Our target was a 2Fe-2S ferredoxin-type domain-containing protein: MTRVRLVWRDADRVATVDVLAGQTVLDAAESADVALPFGCRTGACGTCTARLLDGEVSHRRPPRALKERHLDDGYVLPCIAVPETDARLEVGAAVQADLVPNPWK

The minibinder we started from was: GLEEYMRRYFRIARRIKRQVKEIDKNGMSPKLEKQFADSLIELYELNGPNYLFIDYIKEQSKKVQREFMRVVEKNPELQAFAEAYKSR

In silico complex, binder last:
Amino acid sequence: MTRVRLVWRDADRVATVDVLAGQTVLDAAESADVALPFGCRTGACGTCTARLLDGEVSHRRPPRALKERHLDDGYVLPCIAVPETDARLEVGAAVQADLVPNPWK
Amino acid sequence: GLEEYMRRYFRIARRIKRQVKEIDKNGMSPKLEKQFADSLIELYELNGPNYLFIDYIKEQSKKVQREFMRVVEKNPELQAFAEAYKSR
């Protein structure tokens, strides 16, 4: 129903997935064989964290892994995010680095 | 929440860094290879195709990079790391 463009911050990679009504971004990506980070699938852990660049999404459960300031800055949880419009999301492990220190440095 | 994610991520990363240092210093062994592969699978399960980690591997010695690629190419669960390494 909606179209979501996924952009990897730290790679020259883009993918587009079609998201059915009520379907989460994570589920749609998996159906299209596009690998995205995930863990709990309930919004609690934050492993899936992405950044909304354009469009609108809603979370069908409280996004407990994100603080208000993260939501204000456009961070979203694809495992519980349902697009309300066509959207662009910045995805991948590099997005999480905005919220946590990089343990490899 | 993010705190639990961060704790798990740093624990896995510290273990992998120790294994990488051991590989670089003393080379690979069958036991270390299994431990390293298991750690990489755990990392993949935590945050998928992790390009920050790939960048870290590319900063290591050629010896470490060769051993990394050998391990990930022979393990079906780690093919995404092999692809990320080659594309980056």

Every structure and every change in binding that follows was computed, and none was measured.

The first trial was L43M, and it probably made no difference to predicted binding. L43, on the binder's second helix, rested against W104, a loop residue near the end of the target chain. Methionine kept that contact. Both side chains are hydrophobic and similar in size, so presumably either could cover the tryptophan ring. The starting design remained the reference, meaning the best design so far, on which each trial was built and against which it was judged.

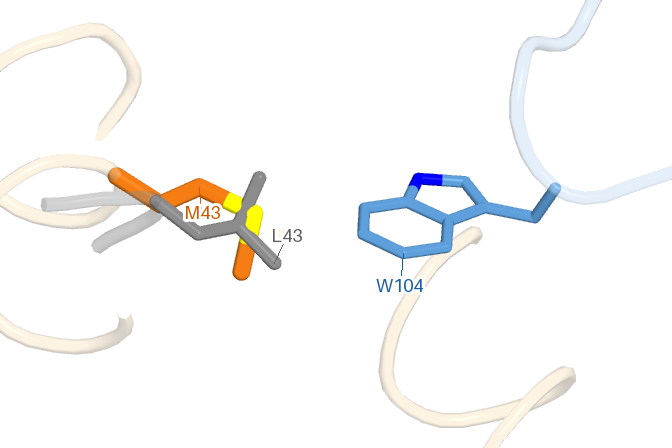
L43M is shown beside target W104, with the old side chain in gray, the new one in orange and the target in blue. Dashes in these pictures mark polar contacts in a single prediction; the description keeps to bonds found in a majority of the models.

Following M6V, in the second trial, the complex was predicted to be about equally stable. M6, on the binder's first helix, lay against target V100, and the shorter, branched valine still reached it. That contact apparently did not need the full length of methionine. The reference stayed as it was.

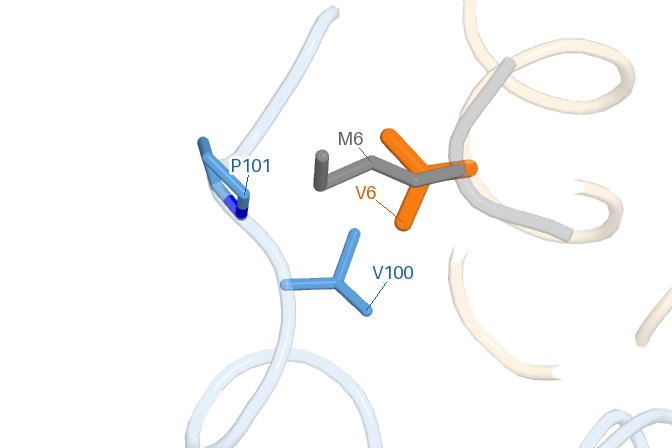
M6V is shown with target V100 and P101.

The third trial, L52E, left the design a weaker binder in the prediction. L52, on the binder's third helix, had leaned on A94 in a target helix. With glutamate there, the binder could not be placed reliably, so we had no new contacts to read. Losing a nonpolar contact may have mattered, or a negative charge may have been unwelcome on this part of the target. The replacement was dropped.

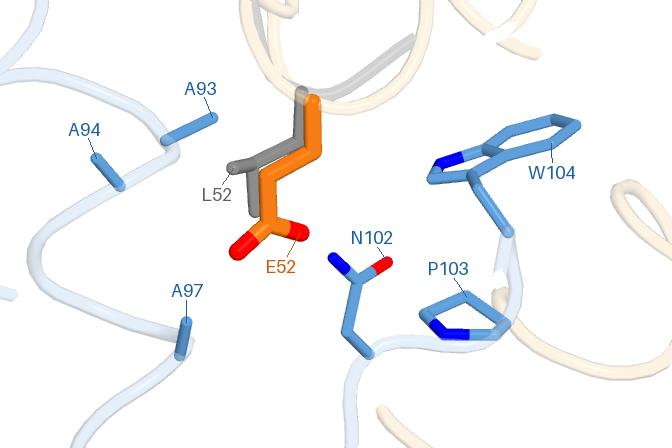
L52E is laid onto the earlier design's pose, among target A93, A94, A97, N102, P103 and W104.

Judged against the reference, L43G in the fourth trial conferred diminished predicted binding. Here too, no trustworthy arrangement of the complex emerged. Glycine has no side chain to offer target W104, and it also tends to loosen a helix. Since methionine had been tolerated, the likely lesson was that binder position 43 needed a sizeable, helix-friendly hydrophobic residue. Leucine stayed.

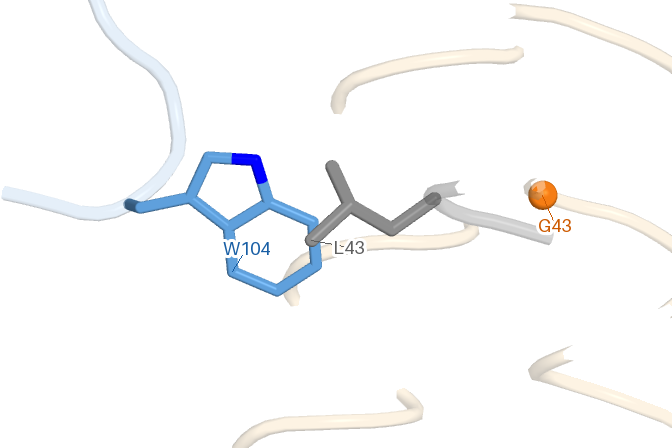
L43G is shown next to target W104.

For the fifth trial, E22D/Q79R, the computed binding verdict was neutral. These positions lay on the binder's first and fifth helices, and neither touched the target consistently before or after. Shortening an acid and adding a positive charge away from the interface seemed to matter little, at least in combination, and the pair was not kept.

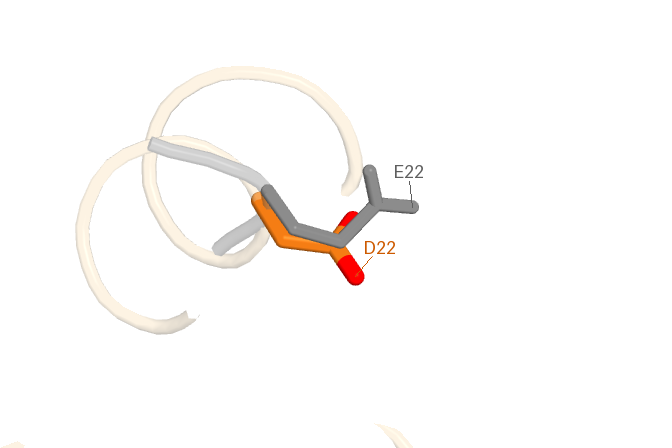
E22D is shown with no target residue near enough to draw.

The sixth trial, L46A, probably left predicted binding unchanged. L46, on the binder's second helix, only grazed target F38 and T47, and alanine did the same. Elsewhere, binder L52 lost its contact with target A94 at no evident cost. This suggested that neither leucine was contributing much to the interface. The reference was unchanged.

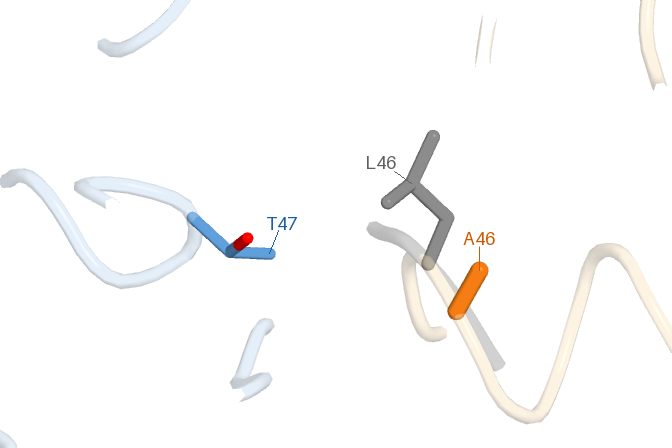
L46A is shown near target T47.

Following A13G/K17T, the seventh trial, the modelled complex was less stable. Both positions were on the binder's first helix. A13 had nestled against target P103 and W104, while K17 had lain along W104 and hydrogen-bonded to the backbone of P103. The variant's position on the target was uncertain. Glycine removes a close-fitting methyl group, threonine lacks lysine's reach, and both suit a helix less well. Either replacement could have been responsible, and both were discarded.

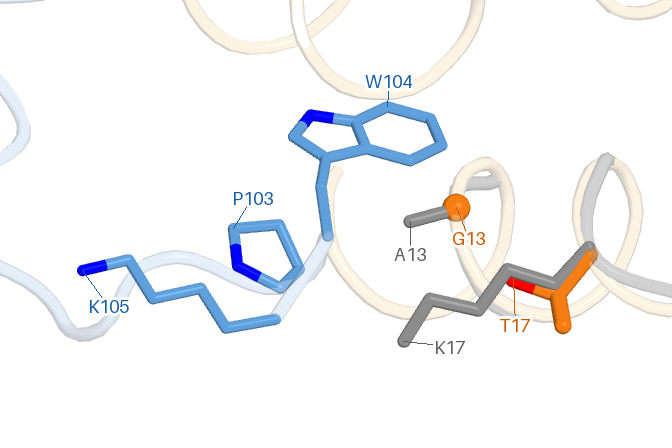
A13G/K17T is laid onto the earlier design's pose, beside target P103, W104 and K105.

The eighth trial, N50M/R88V, left us with what was expected to be a weaker binder. Both were binder loop residues. N50 had touched target A93, and R88 had rested on target D10 while hydrogen-bonding to its backbone. Valine cannot reproduce arginine's polar interactions or complement a nearby acid, which offered one explanation. But no dependable pose was found, and the two effects could not be separated. Neither replacement went forward.

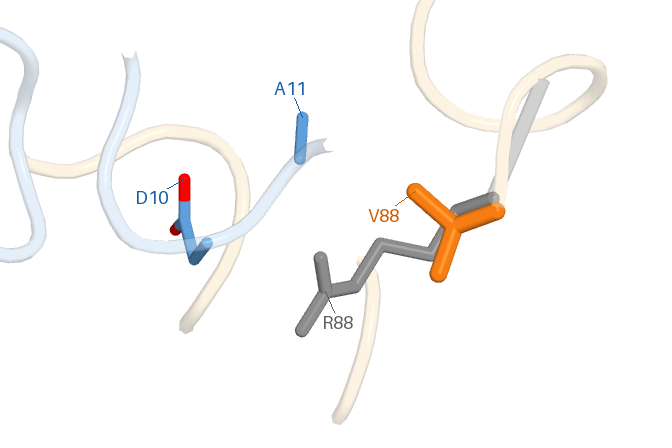
R88V is laid onto the earlier design's pose, near target D10 and A11.

Judged against the reference, L52K in the ninth trial conferred greatly improved predicted binding. Where leucine had touched target A94, lysine lay against target N102, and the binder shifted its pose. Binder Y5 gave up target T47 and its hydrogen bond to Q96, and settled against A97 and V100. Binder N47 gained a backbone-to-backbone hydrogen bond with target A94, while binder R88 lost its bond to the backbone of target D10.

Why did lysine and glutamate behave so differently here? The target's acidic D98 was nearby, so a plausible reading was that a positive charge suited this surface, a negative one was repelled, and leucine fell between. With so much moving, the gain probably reflected the new pose as well. L52K was carried forward as the new reference.

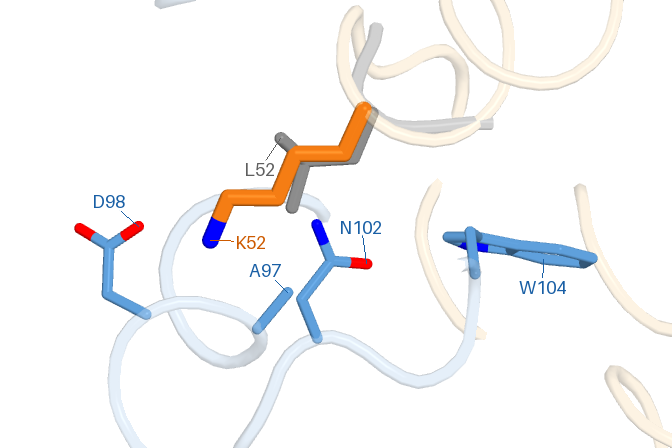
L52K is shown with the old binder laid onto the new pose, among target A97, D98, N102 and W104.

For M6E, the tenth trial, the predicted binding verdict was favorable. Glutamate sat against target V100 as methionine had, and binder N50 picked up a contact with target A94. Methionine, valine and glutamate had now all made the V100 contact, so a few side-chain carbons seemed sufficient. Glutamate may have supplied those while leaving its charge in water, although the contacts did not establish the reason for the gain. M6E joined L52K in the reference.

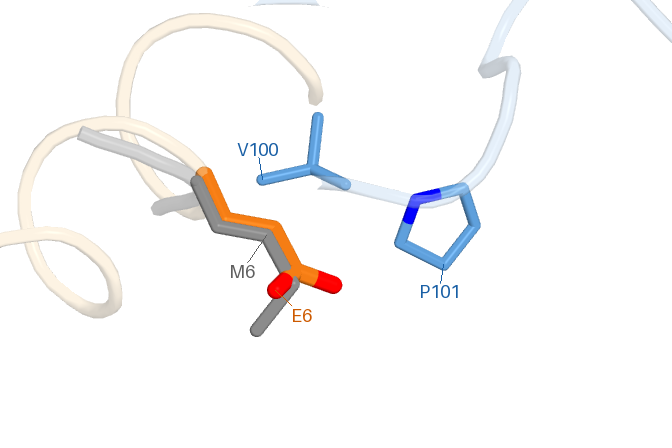
M6E is shown alongside target V100 and P101.

The eleventh trial, P30K/I41K, probably improved binding, according to the computation. Both positions were on the binder's second helix, and neither made a lasting contact with the target before or after, so the contacts did not explain the result. Added positive charge might have suited this acidic target, or the helix itself might have benefited. Neither replacement could be credited alone, and both entered the reference.

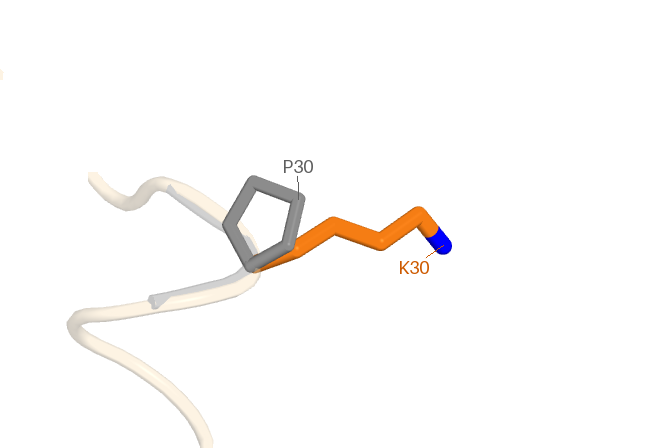
P30K is shown without target residues, none being close enough to draw.

Following F53M, in the twelfth trial, the complex was computed to be less stable. F53, on the binder's third helix, pressed against target W104, and methionine still touched it. Around it, though, binder K52 lost a salt bridge that it made with target D98 in the current reference, and binder Y51 lost a backbone hydrogen bond to target D10. A new bond from K52 to the backbone of target A97, and a contact between binder P49 and target D10, apparently did not compensate. The rigid aromatic ring may have held this region in register better than a flexible chain could. Phenylalanine was retained.

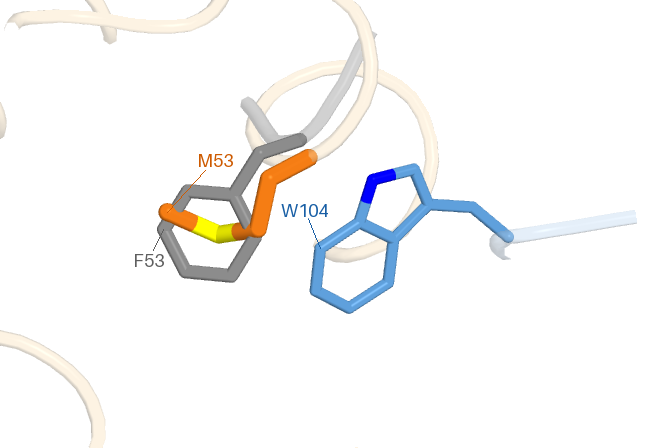
F53M is shown against target W104.

The thirteenth trial, I16M, left the design a weaker binder in the model. From the binder's first helix, both residues reached target W104, and no contact changed to account for the loss. Perhaps the branched isoleucine fitted the ring more snugly. Methionine had been acceptable at position 43, so the binder sites around this tryptophan were evidently not interchangeable. The reference kept I16.

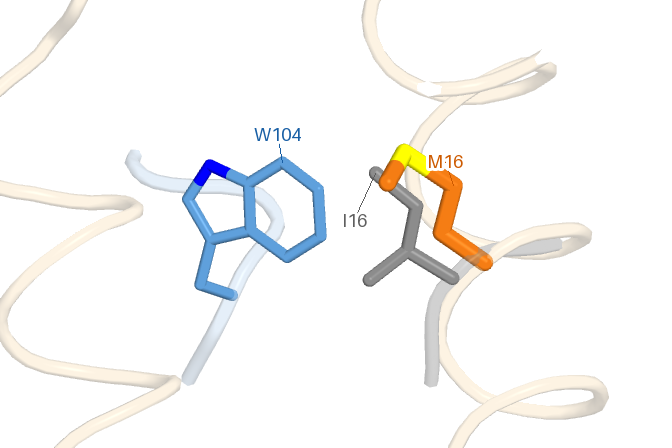
I16M is shown with target W104.

Judged against the reference, G1W/N47V in the fourteenth trial conferred sharply diminished predicted binding. G1, at the binder's tip, had only brushed target A44 and C45, whereas tryptophan spread over C45, G46 and L99. In the binder's loop, V47 kept the backbone hydrogen bond with target A94 and added a contact with A97. Binder L2 also reached target K67, and binder E6 reached target P101, but binder Y5 lost its hydrogen bond to the backbone of target A97.

So touching more of the target did not ensure a better prediction. The bulky tryptophan may have disturbed the binder's seating, or valine may have crowded binder Y5 at target A97. This trial could not distinguish them, and the pair was dropped.

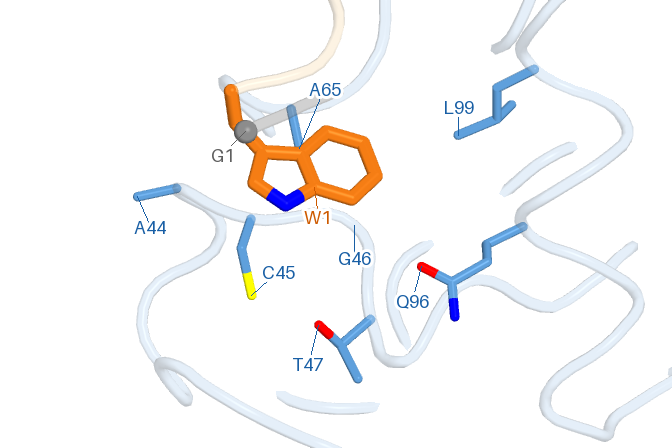
G1W is shown among target residues including A44, C45, G46 and L99.

For the fifteenth trial, F10I/P49Y, the computed binding verdict was strongly unfavorable. F10, on the binder's first helix, had covered target P101 and P103, while isoleucine only skimmed P103. Binder loop residue P49 had scarcely reached target D10 and A94, whereas tyrosine lay against D10 and A11 and hydrogen-bonded to their backbones. Meanwhile, the bond from binder Y51 to target D10 disappeared, as did the salt bridge from binder K52 to target D98. Loss of the phenyl ring, rearrangement around the new tyrosine, or both could have done the damage. Neither replacement was kept.

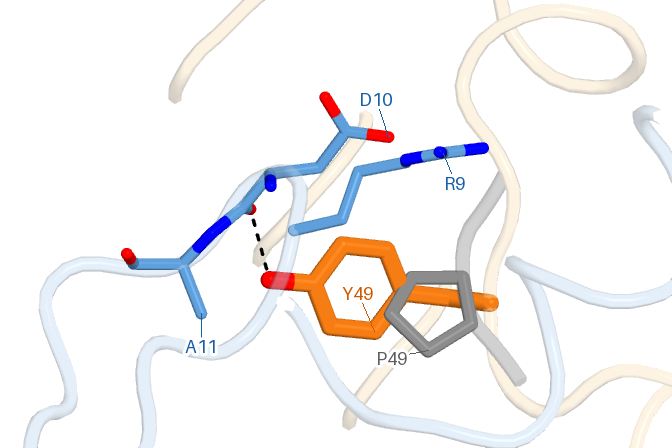
P49Y is shown beside target R9, D10 and A11.

The sixteenth trial, F10V, probably impaired binding, and the predicted loss was large. Like isoleucine, valine lost target P101 and hardly reached P103. Binder L2 traded target V100 for G46, Q96 and a backbone hydrogen bond with C45, while binder Y5 and N47 lost their hydrogen bonds to target A97 and A94, respectively. Aromatic rings stack well on prolines, and a small branched side chain presumably could not span both. This single replacement showed that position 10 mattered by itself, making F10I a likely contributor to the previous result. F10 stayed.

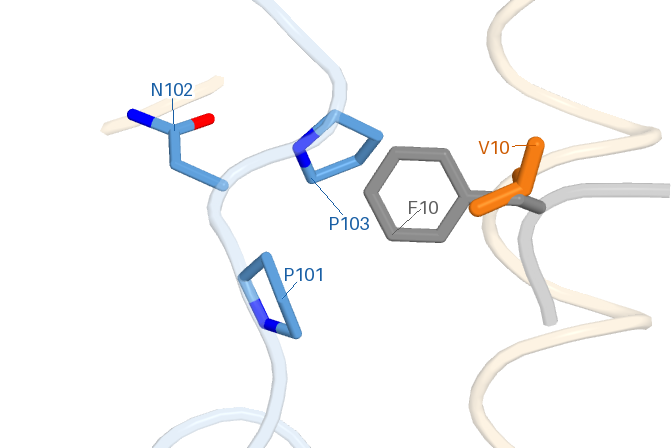
F10V is shown with target P101, N102 and P103.

The best design overall therefore carried M6E/P30K/I41K/L52K. It was predicted to bind far better than the starting design, and its interface was modelled with confidence. Its sequence was: GLEEYERRYFRIARRIKRQVKEIDKNGMSKKLEKQFADSLKELYELNGPNYKFIDYIKEQSKKVQREFMRVVEKNPELQAFAEAYKSR

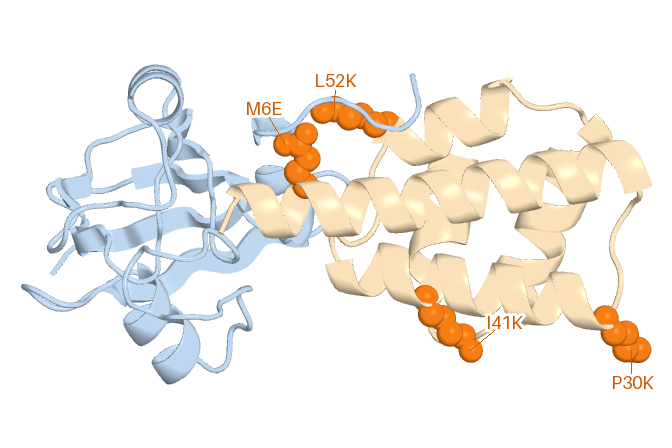
The whole final complex is shown with the target in pale blue, the binder in pale orange and the side chains that differ from the start as orange spheres.

So what did this target want from a binder? The predictions favored a closely fitted, largely hydrophobic cradle for the target loop from V100 to W104. Binder Y9, A13, I16, K17, L43, F53 and Y56 surrounded the tryptophan, with Y9 hydrogen-bonding to it and K17 to the backbone of target P103. On the binder, the favored choices were an aromatic ring at 10 across the target's prolines, phenylalanine at 53, isoleucine at 16, and leucine or methionine at 43.

Beside that cradle, the predictions favored lysine at binder position 52, near target D98 and N102, and glutamate at 6, against target V100. Lysines at 30 and 41 were favored as a pair, away from the interface. Hydrogen bonds from binder Y5, N47 and Y51 to target A97, A94 and D10, respectively, also seemed worth preserving.

The predictions went against an acid at binder position 52, glycine at 43, small branched residues at 10, and methionine at 16 or 53. They also went against A13G/K17T, N50M/R88V, G1W/N47V and F10I/P49Y, each tested only as a pair. Wherever new contacts at the edge came with a poorer hold on the target's proline-rich loop, the predictions favored keeping that hold.